Client: My target is primosomal replication protein N from Alcanivoracaceae: MSTQQNCCVLTGQIAEIEPVRYTPAGVPRLRVWLEHRSRQEEAGTPREVHARLAVILAGTLTDSASGLNVGDQVRVEGFISRAGLKGDAKDRLQLHAQSLSRLD

My starting nanobody, numbered sequentially, is: QVQLQESGGGLVQAGGSLRLSCAASGTDVSSATMGWYRQAPGKERELVAGIWGNGRTFYADSVKSRFTISRDNAKNTVYLQMNSLKPEDTAVYYCAAYIARRRFALYWGQGTQVTVSS

Consultant: All the structures and binding effects here are computed predictions, not measurements.

Client: Compare the nanobody variant carrying p.Arg102Gly and p.Phe104Leu with the starting design. Which binds more tightly?

Consultant: The starting design, by a wide predicted margin. In its CDR3 loop, Arg102 touches target Val70 and shares a backbone hydrogen bond with it. Phe104 lies against target Ile17, Val20, Leu30, Thr62, Ala65 and Ser66, while its backbone bonds to Gly67 and Leu68. Both replacements are smaller, but the variant has no reliable pose to show which matters. The start remains the working design.

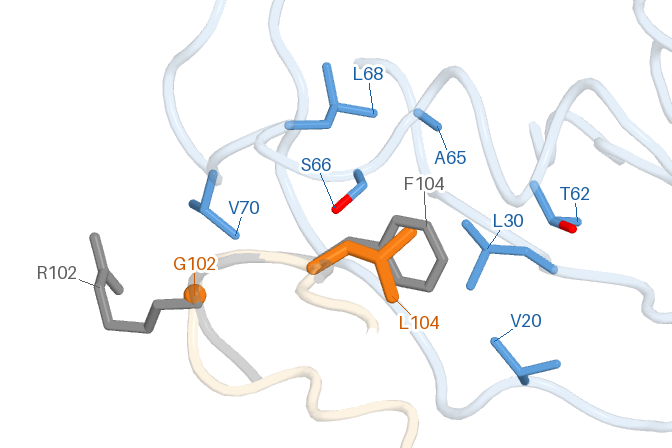
Binder p.Arg102Gly and p.Phe104Leu near target Leu30, Ala65 and Val70, with old side chains gray, new ones orange and target residues blue. These views use one predicted model apiece and draw its polar contacts as dashes; a bond that most other predictions lack is treated as absent in the text.

Client: What is your best estimate for p.Trp52Tyr, p.Arg103Thr and p.Phe104His: do they strengthen, weaken or preserve binding?

Consultant: They weaken it greatly, by this estimate. Trp52 in CDR2 rests on target Arg21 and Tyr22, and Arg103 in CDR3 on target Gly67 and Asn69. The variant cannot be placed with confidence. Polar histidine may suit the largely hydrophobic surroundings of binder position 104 poorly, though any of the mutations could contribute.

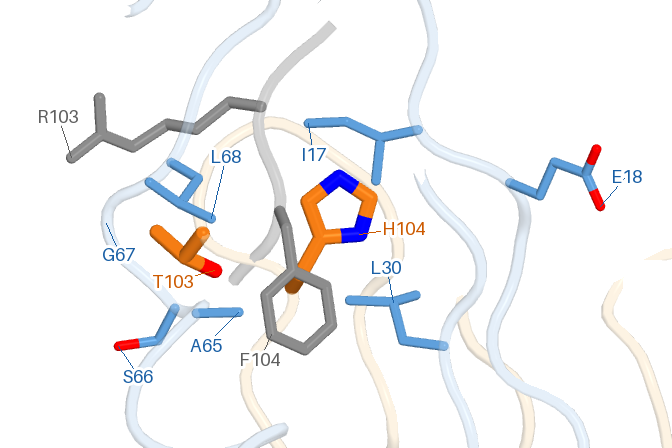
Binder p.Phe104His and p.Arg103Thr with target Ile17, Leu30, Ser66 and Gly67.

Client: What is the net effect of p.Asn54Ser with p.Phe104Asn?

Consultant: A large net loss in predicted binding, and no dependable pose. Asn54 in CDR2 has no stable contact to lose, so I suspect binder position 104, where a small polar amide replaces the ring covering target Ile17 and Leu30.

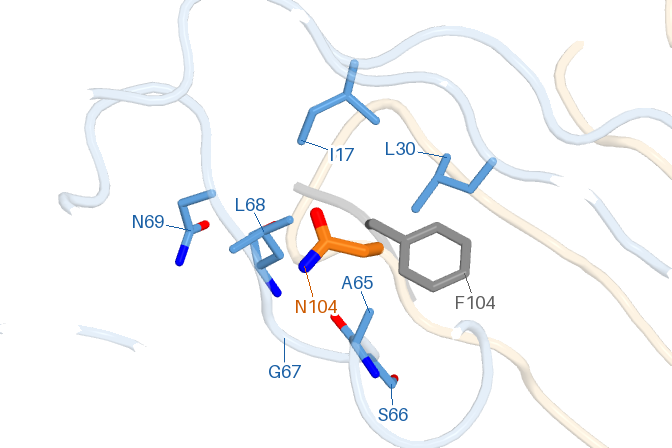
Binder p.Phe104Asn, overlaid on the working design's pose, with target Ile17, Leu30 and Leu68.

Client: Is binding lost with p.Trp52Phe, p.Arg102Lys and p.Leu106Asn?

Consultant: Yes, predicted binding declines steeply. The first two mutations keep an aromatic ring and a positive charge, respectively. The third makes a polar residue of CDR3's Leu106, which leans on target Asp63 and hydrogen-bonds through its backbone to Ser66. With the pose uncertain, I cannot separate their effects.

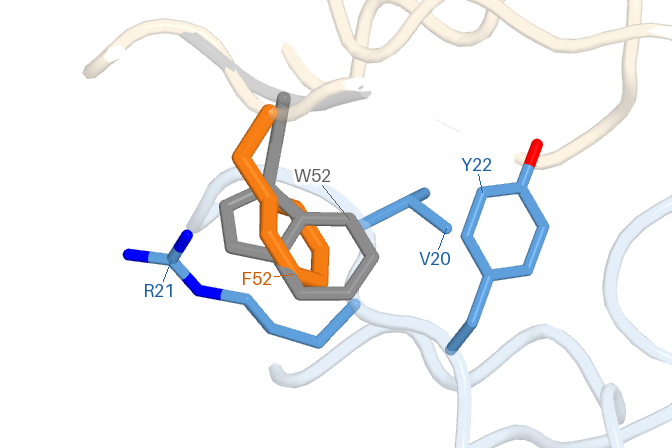
Binder p.Trp52Phe, overlaid on the working design's pose, with target Val20, Arg21 and Tyr22.

Client: If I introduce p.Phe58Asn, p.Arg102Tyr and p.Phe104Ser, what happens to binding?

Consultant: It is expected to decrease sharply. Phe58 in CDR2 covers the target's Pro24, Ala25 and Gly26. This variant removes both that ring and the one at binder position 104, and changes the side chain beside target Val70. No trustworthy pose emerges, but losing so much hydrophobic surface is a plausible cause.

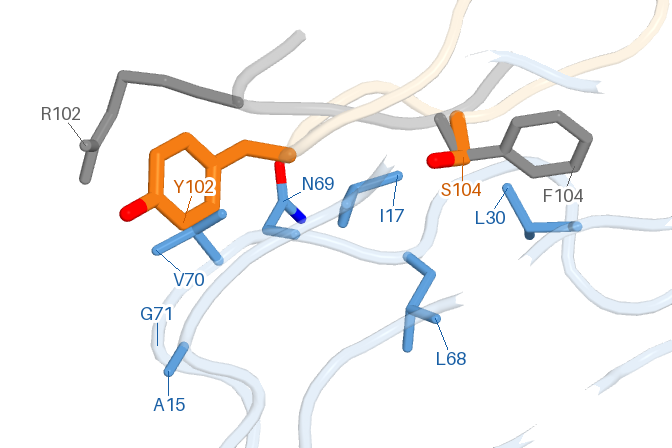
Binder p.Phe104Ser and p.Arg102Tyr, overlaid on the working design's pose, with target Ile17, Leu30 and Val70.

Client: Is binding diminished with p.Trp52Asp and p.Phe104Leu?

Consultant: No, it is predicted to be greatly enhanced. Where Trp52 simply lay against the target, Asp52 forms a salt bridge with target Arg21. Leu104 touches less than phenylalanine did, but keeps target Leu30, Ala65 and Ser66 and the backbone bonds to Gly67 and Leu68. Binder Tyr98, in CDR3, also gains packing and a hydrogen bond with target Asp63.

The charge pairing is an attractive explanation, since leucine also appeared in an earlier losing variant, but neither mutation is tested alone. This becomes the working design.

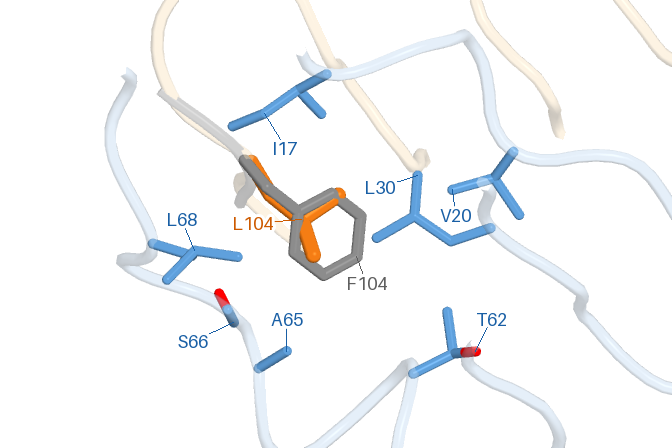
Binder p.Phe104Leu with target Leu30, Ala65, Ser66 and Leu68.

Client: Which binds more tightly, that working design or its variant with p.Arg101Tyr, p.Arg102His and p.Arg103Ile?

Consultant: The working design, by far, in the prediction. Arg101 only grazes target Ile17 and Val70, while Arg102 and Arg103 lie along target Val70, Gly67 and Asn69. None forms a salt bridge, but replacing them all changes the charge and shape of CDR3 considerably. The variant's placement is too uncertain to say more.

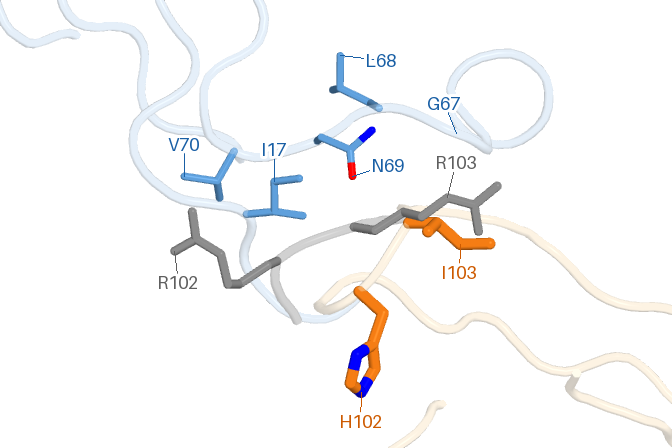
Binder p.Arg102His and p.Arg103Ile, overlaid on the working design's pose, with target Gly67, Asn69 and Val70.

Client: Would you estimate that p.Asn54Arg and p.Leu104Ile strengthen, weaken or preserve binding?

Consultant: They weaken it, by this estimate. Asn54 brushes target Arg21, whereas Arg54 finds no lasting partner. Ile104 keeps leucine's contacts and adds target Ile17, but binder Tyr98 stops packing against target Tyr22 and Asp63. Isoleucine branches closer to the backbone, which may shift the loop at Tyr98's expense.

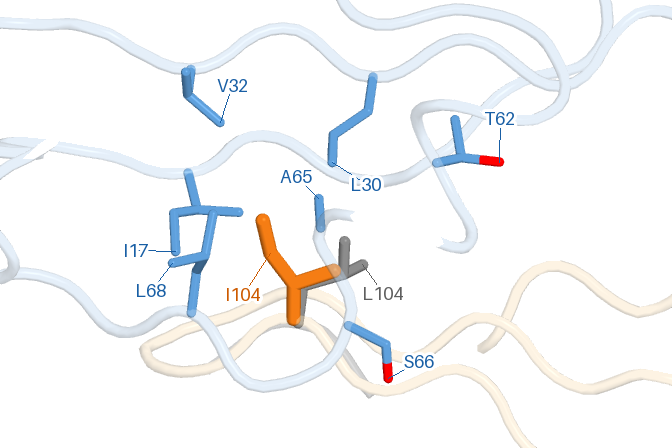
Binder p.Leu104Ile with target Ile17, Leu30, Ala65 and Ser66.

Client: What is the net effect of p.Arg102Gly with p.Leu106Phe?

Consultant: A large predicted loss. Gly102 keeps the backbone bond to target Val70 but gives up the packing there. Phe106 retains leucine's contacts and adds packing on target Ser66, and binder Leu104 reaches target Ile17. However, binder Tyr98 loses both its hydrogen bond and its packing with target Asp63. The bulkier ring, also against Asp63, may be displacing it.

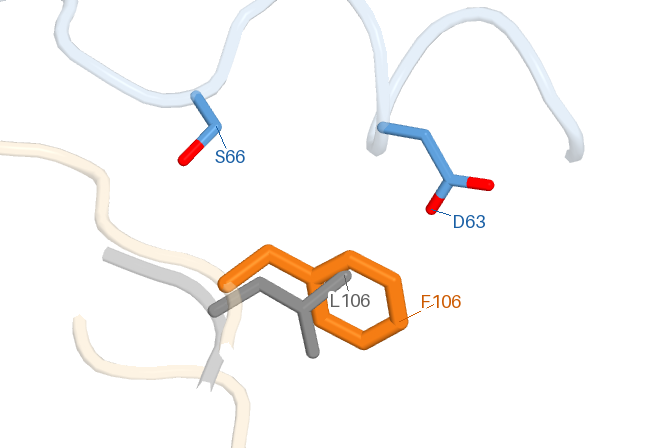
Binder p.Leu106Phe with target Asp63 and Ser66.

Client: Is binding lost with p.Gly50Tyr and p.Ile51Thr?

Consultant: Yes, it falls heavily in the prediction, and no convincing pose remains. Both CDR2 residues make only glancing contact with target Tyr22. Glycine may be leaving room for that target ring, which a binder tyrosine would crowd, although the threonine could also contribute.

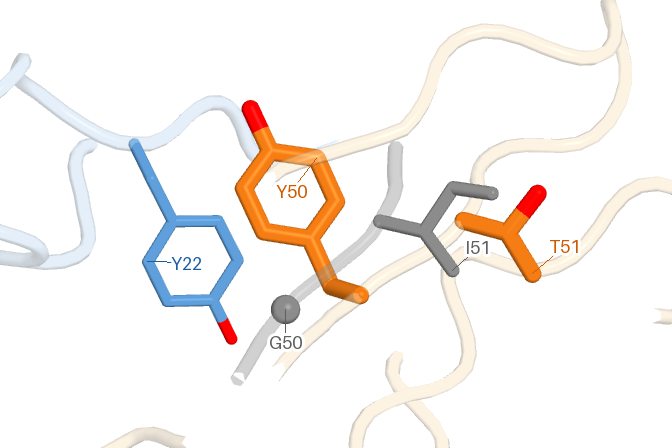
Binder p.Gly50Tyr and p.Ile51Thr with target Tyr22.

Client: Suppose I introduce p.Ile51Leu and p.Phe58Lys. What happens?

Consultant: Predicted binding decreases a great deal. Leu51 skims target Tyr22 just as isoleucine did. Lys58 hydrogen-bonds to the backbone of target Pro24 and still touches Pro24 and Gly26, but loses Ala25. Binder Tyr98 also comes off target Tyr22. A flexible, charged chain probably covers this loop less well than a flat ring, despite the new bond.

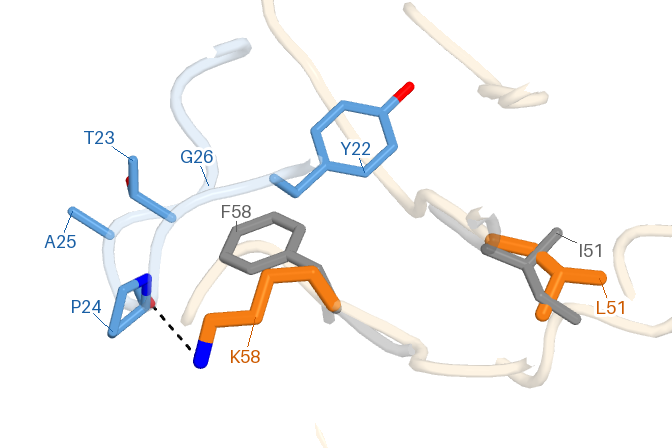
Binder p.Phe58Lys and p.Ile51Leu with target Tyr22, Pro24, Ala25 and Gly26.

Client: Is binding diminished with p.Asp52Ile, p.Phe58Arg and p.Leu106Val?

Consultant: Yes, the prediction has it diminished. Ile52 trades the salt bridge to target Arg21 for contact with Tyr22, while binder Tyr98 loses its own contact with that tyrosine. Arg58 lies against target Thr23 and Pro24, leaving Ala25 and Gly26. Val106 keeps leucine's contacts and adds packing on target Ser66. The missing salt bridge and ring are the likeliest costs.

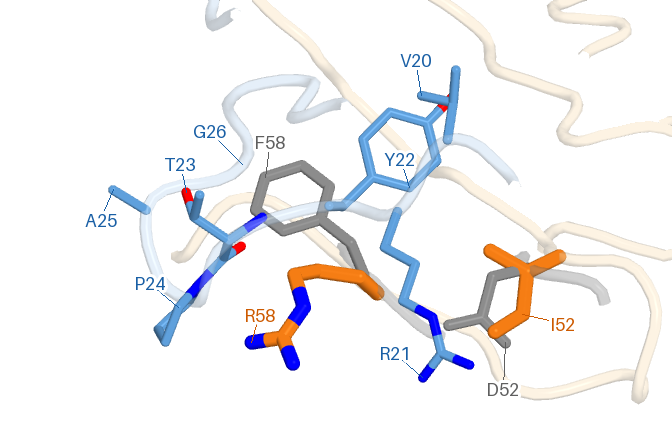
Binder p.Phe58Arg and p.Asp52Ile with target Arg21, Tyr22, Thr23 and Pro24.

Client: Compare the p.Gly53Leu and p.Leu104Ile variant with the working design. Which binds more tightly?

Consultant: The working design is predicted to. Gly53 in CDR2 lightly touches target Arg21, whereas Leu53 rests on target Pro19. Ile104 again adds target Ile17, and binder Tyr98 again loses its packing on target Tyr22 and Asp63. The same pattern alongside a different second mutation points toward the isoleucine.

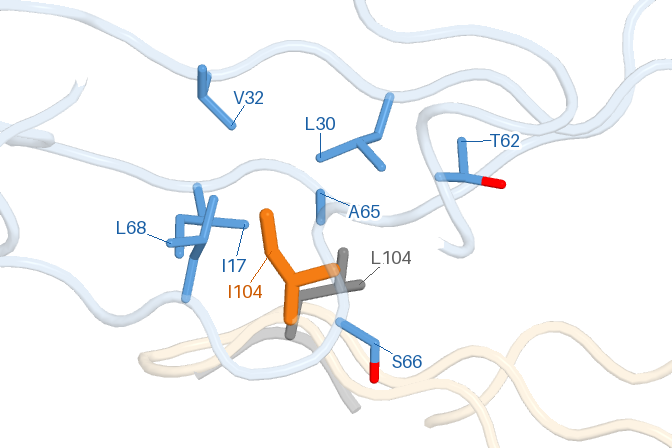
Binder p.Leu104Ile with target Ile17, Leu30, Ala65 and Ser66.

Client: What is your estimate for p.Gly50Leu with p.Gly53Asp: stronger, weaker or unchanged?

Consultant: Much weaker, by this estimate. These glycines sit at the edge of contact with target Tyr22 and Arg21, respectively. Aspartate might seem a match for that arginine, but the variant has no credible pose. Crowding at binder position 50, or lost flexibility in CDR2, could be responsible.

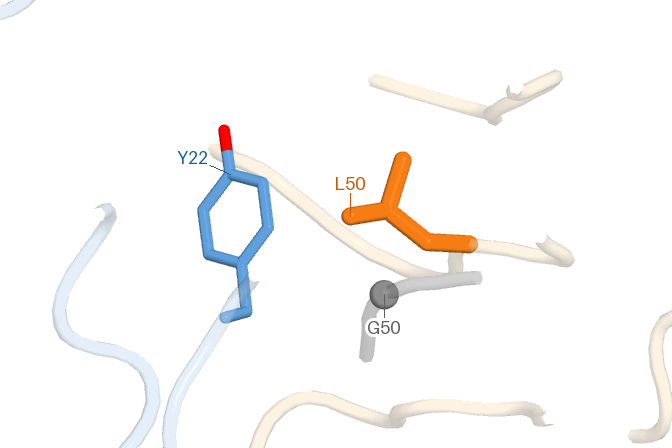
Binder p.Gly50Leu with target Tyr22.

Client: What is the net effect of p.Met34Leu, p.Arg102Gly and p.Ala105Asp?

Consultant: A net gain in predicted binding. Leu34 in CDR1 keeps methionine's backbone hydrogen bond to target Tyr22. Gly102 keeps the backbone bond to target Val70 without arginine's packing. Asp105 in CDR3 grazes target Ser66, as alanine did, and now Gly67 too. Binder Leu104 loses target Leu30.

These contacts do not explain the gain, though they suggest that the side chain at binder position 102 is dispensable here. All three mutations enter the working design.

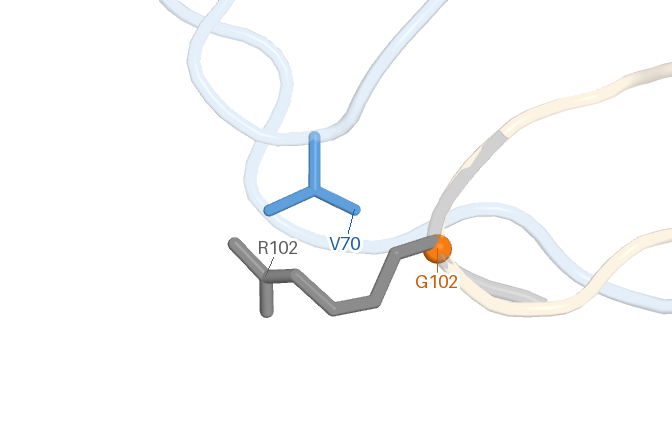
Binder p.Arg102Gly with target Val70.

Client: Is binding lost if that design takes p.Ala100Gly and p.Leu104Phe?

Consultant: Yes, the predicted decline is large, and the pose becomes unreliable. Ala100 in CDR3 only brushes target Ile17, Glu18 and Pro19, while Leu104 sits against target Ala65 and Ser66. The starting design accommodates phenylalanine there, so either the altered loop no longer suits it or another glycine leaves CDR3 too flexible.

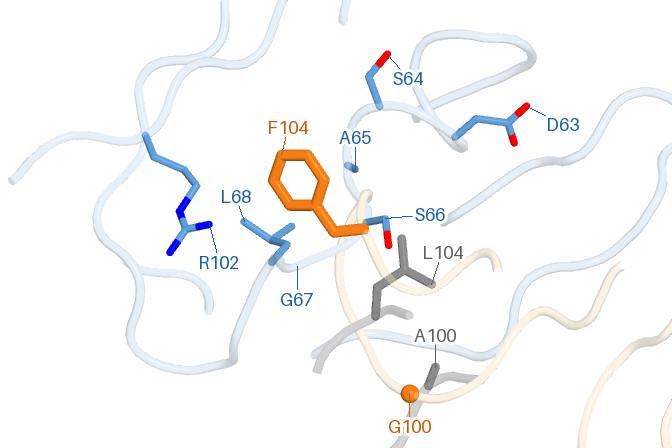
Binder p.Leu104Phe and p.Ala100Gly, overlaid on the working design's pose, with target Ala65, Ser66, Gly67 and Leu68.

Client: What happens if I introduce p.Gly50Asn and p.Leu106Thr?

Consultant: Binding is expected to drop sharply, with no well-defined pose. Once more a side chain is added beside target Tyr22, where space may be tight. Threonine also puts a smaller, polar group where Leu106 meets target Asp63, so either mutation could be costly.

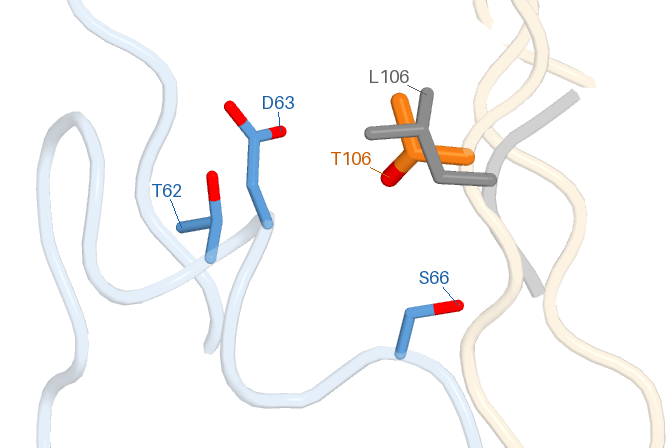
Binder p.Leu106Thr with target Thr62, Asp63 and Ser66.

Client: Is binding diminished with p.Phe58Met and p.Leu106Phe?

Consultant: Yes, diminished, as modelled. Met58 touches target Tyr22 and Gly26 but leaves Pro24 and Ala25, while Phe106 keeps leucine's contacts. Binder Arg103 gains a hydrogen bond to the backbone of target Gly67, but binder Leu34 loses its bond to target Tyr22. Poorer coverage of the target's Pro24 loop may explain the loss.

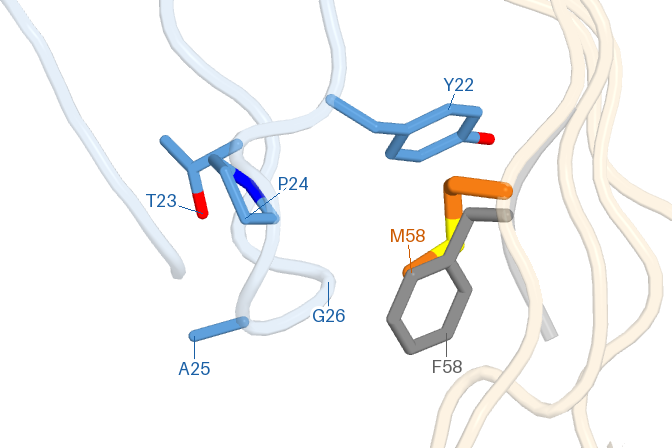
Binder p.Phe58Met with target Tyr22, Pro24, Ala25 and Gly26.

Client: Which design is best overall, and what does this target want from a binder?

Consultant: The best carries p.Met34Leu, p.Trp52Asp, p.Arg102Gly, p.Phe104Leu and p.Ala105Asp. It has a confidently modelled interface and is predicted to bind far better than the start: QVQLQESGGGLVQAGGSLRLSCAASGTDVSSATLGWYRQAPGKERELVAGIDGNGRTFYADSVKSRFTISRDNAKNTVYLQMNSLKPEDTAVYYCAAYIARGRLDLYWGQGTQVTVSS

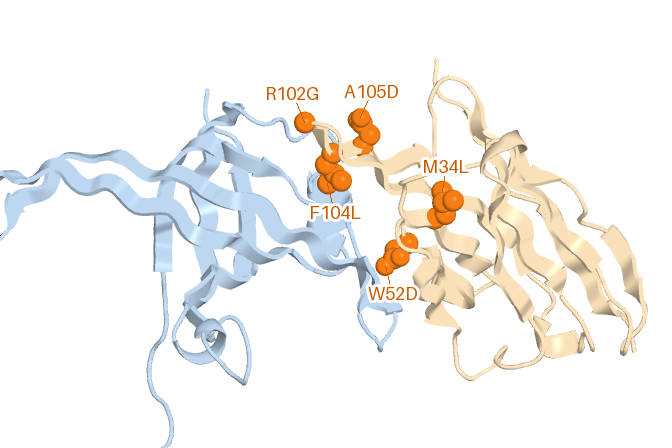
The final complex, with the target pale blue, the binder pale orange and side chains that differ from the start as orange spheres.

Consultant: The predictions favor holding two stretches of the target, although the mutations always come in groups, so individual preferences are inferences.

Along target Val20 to Pro28, they favor an acidic binder residue at 52 to pair with target Arg21, and an aromatic ring at binder position 58 over target Pro24, Ala25 and Gly26. Binder Thr33, Leu34, framework Leu47 and Tyr98 gather around target Tyr22, and glycine at binder position 50 appears to leave it room.

Along target Thr62 to Val70, they favor backbone hydrogen bonds from binder positions 102, 104 and 106. Glycine can suffice at 102, leucine is the preferred side chain at 104 and 106, and binder Arg103 lies on target Gly67 and Asn69. Binder Tyr98 spans both stretches, with its ring against target Tyr22 and a hydrogen bond to target Asp63.

In the binder, the predictions argue against any side chain at 50, replacing the ring at 58, polar residues or isoleucine at 104, and polar residues or phenylalanine at 106. They also disfavor gaining contacts elsewhere at the cost of Tyr98's hold on the target.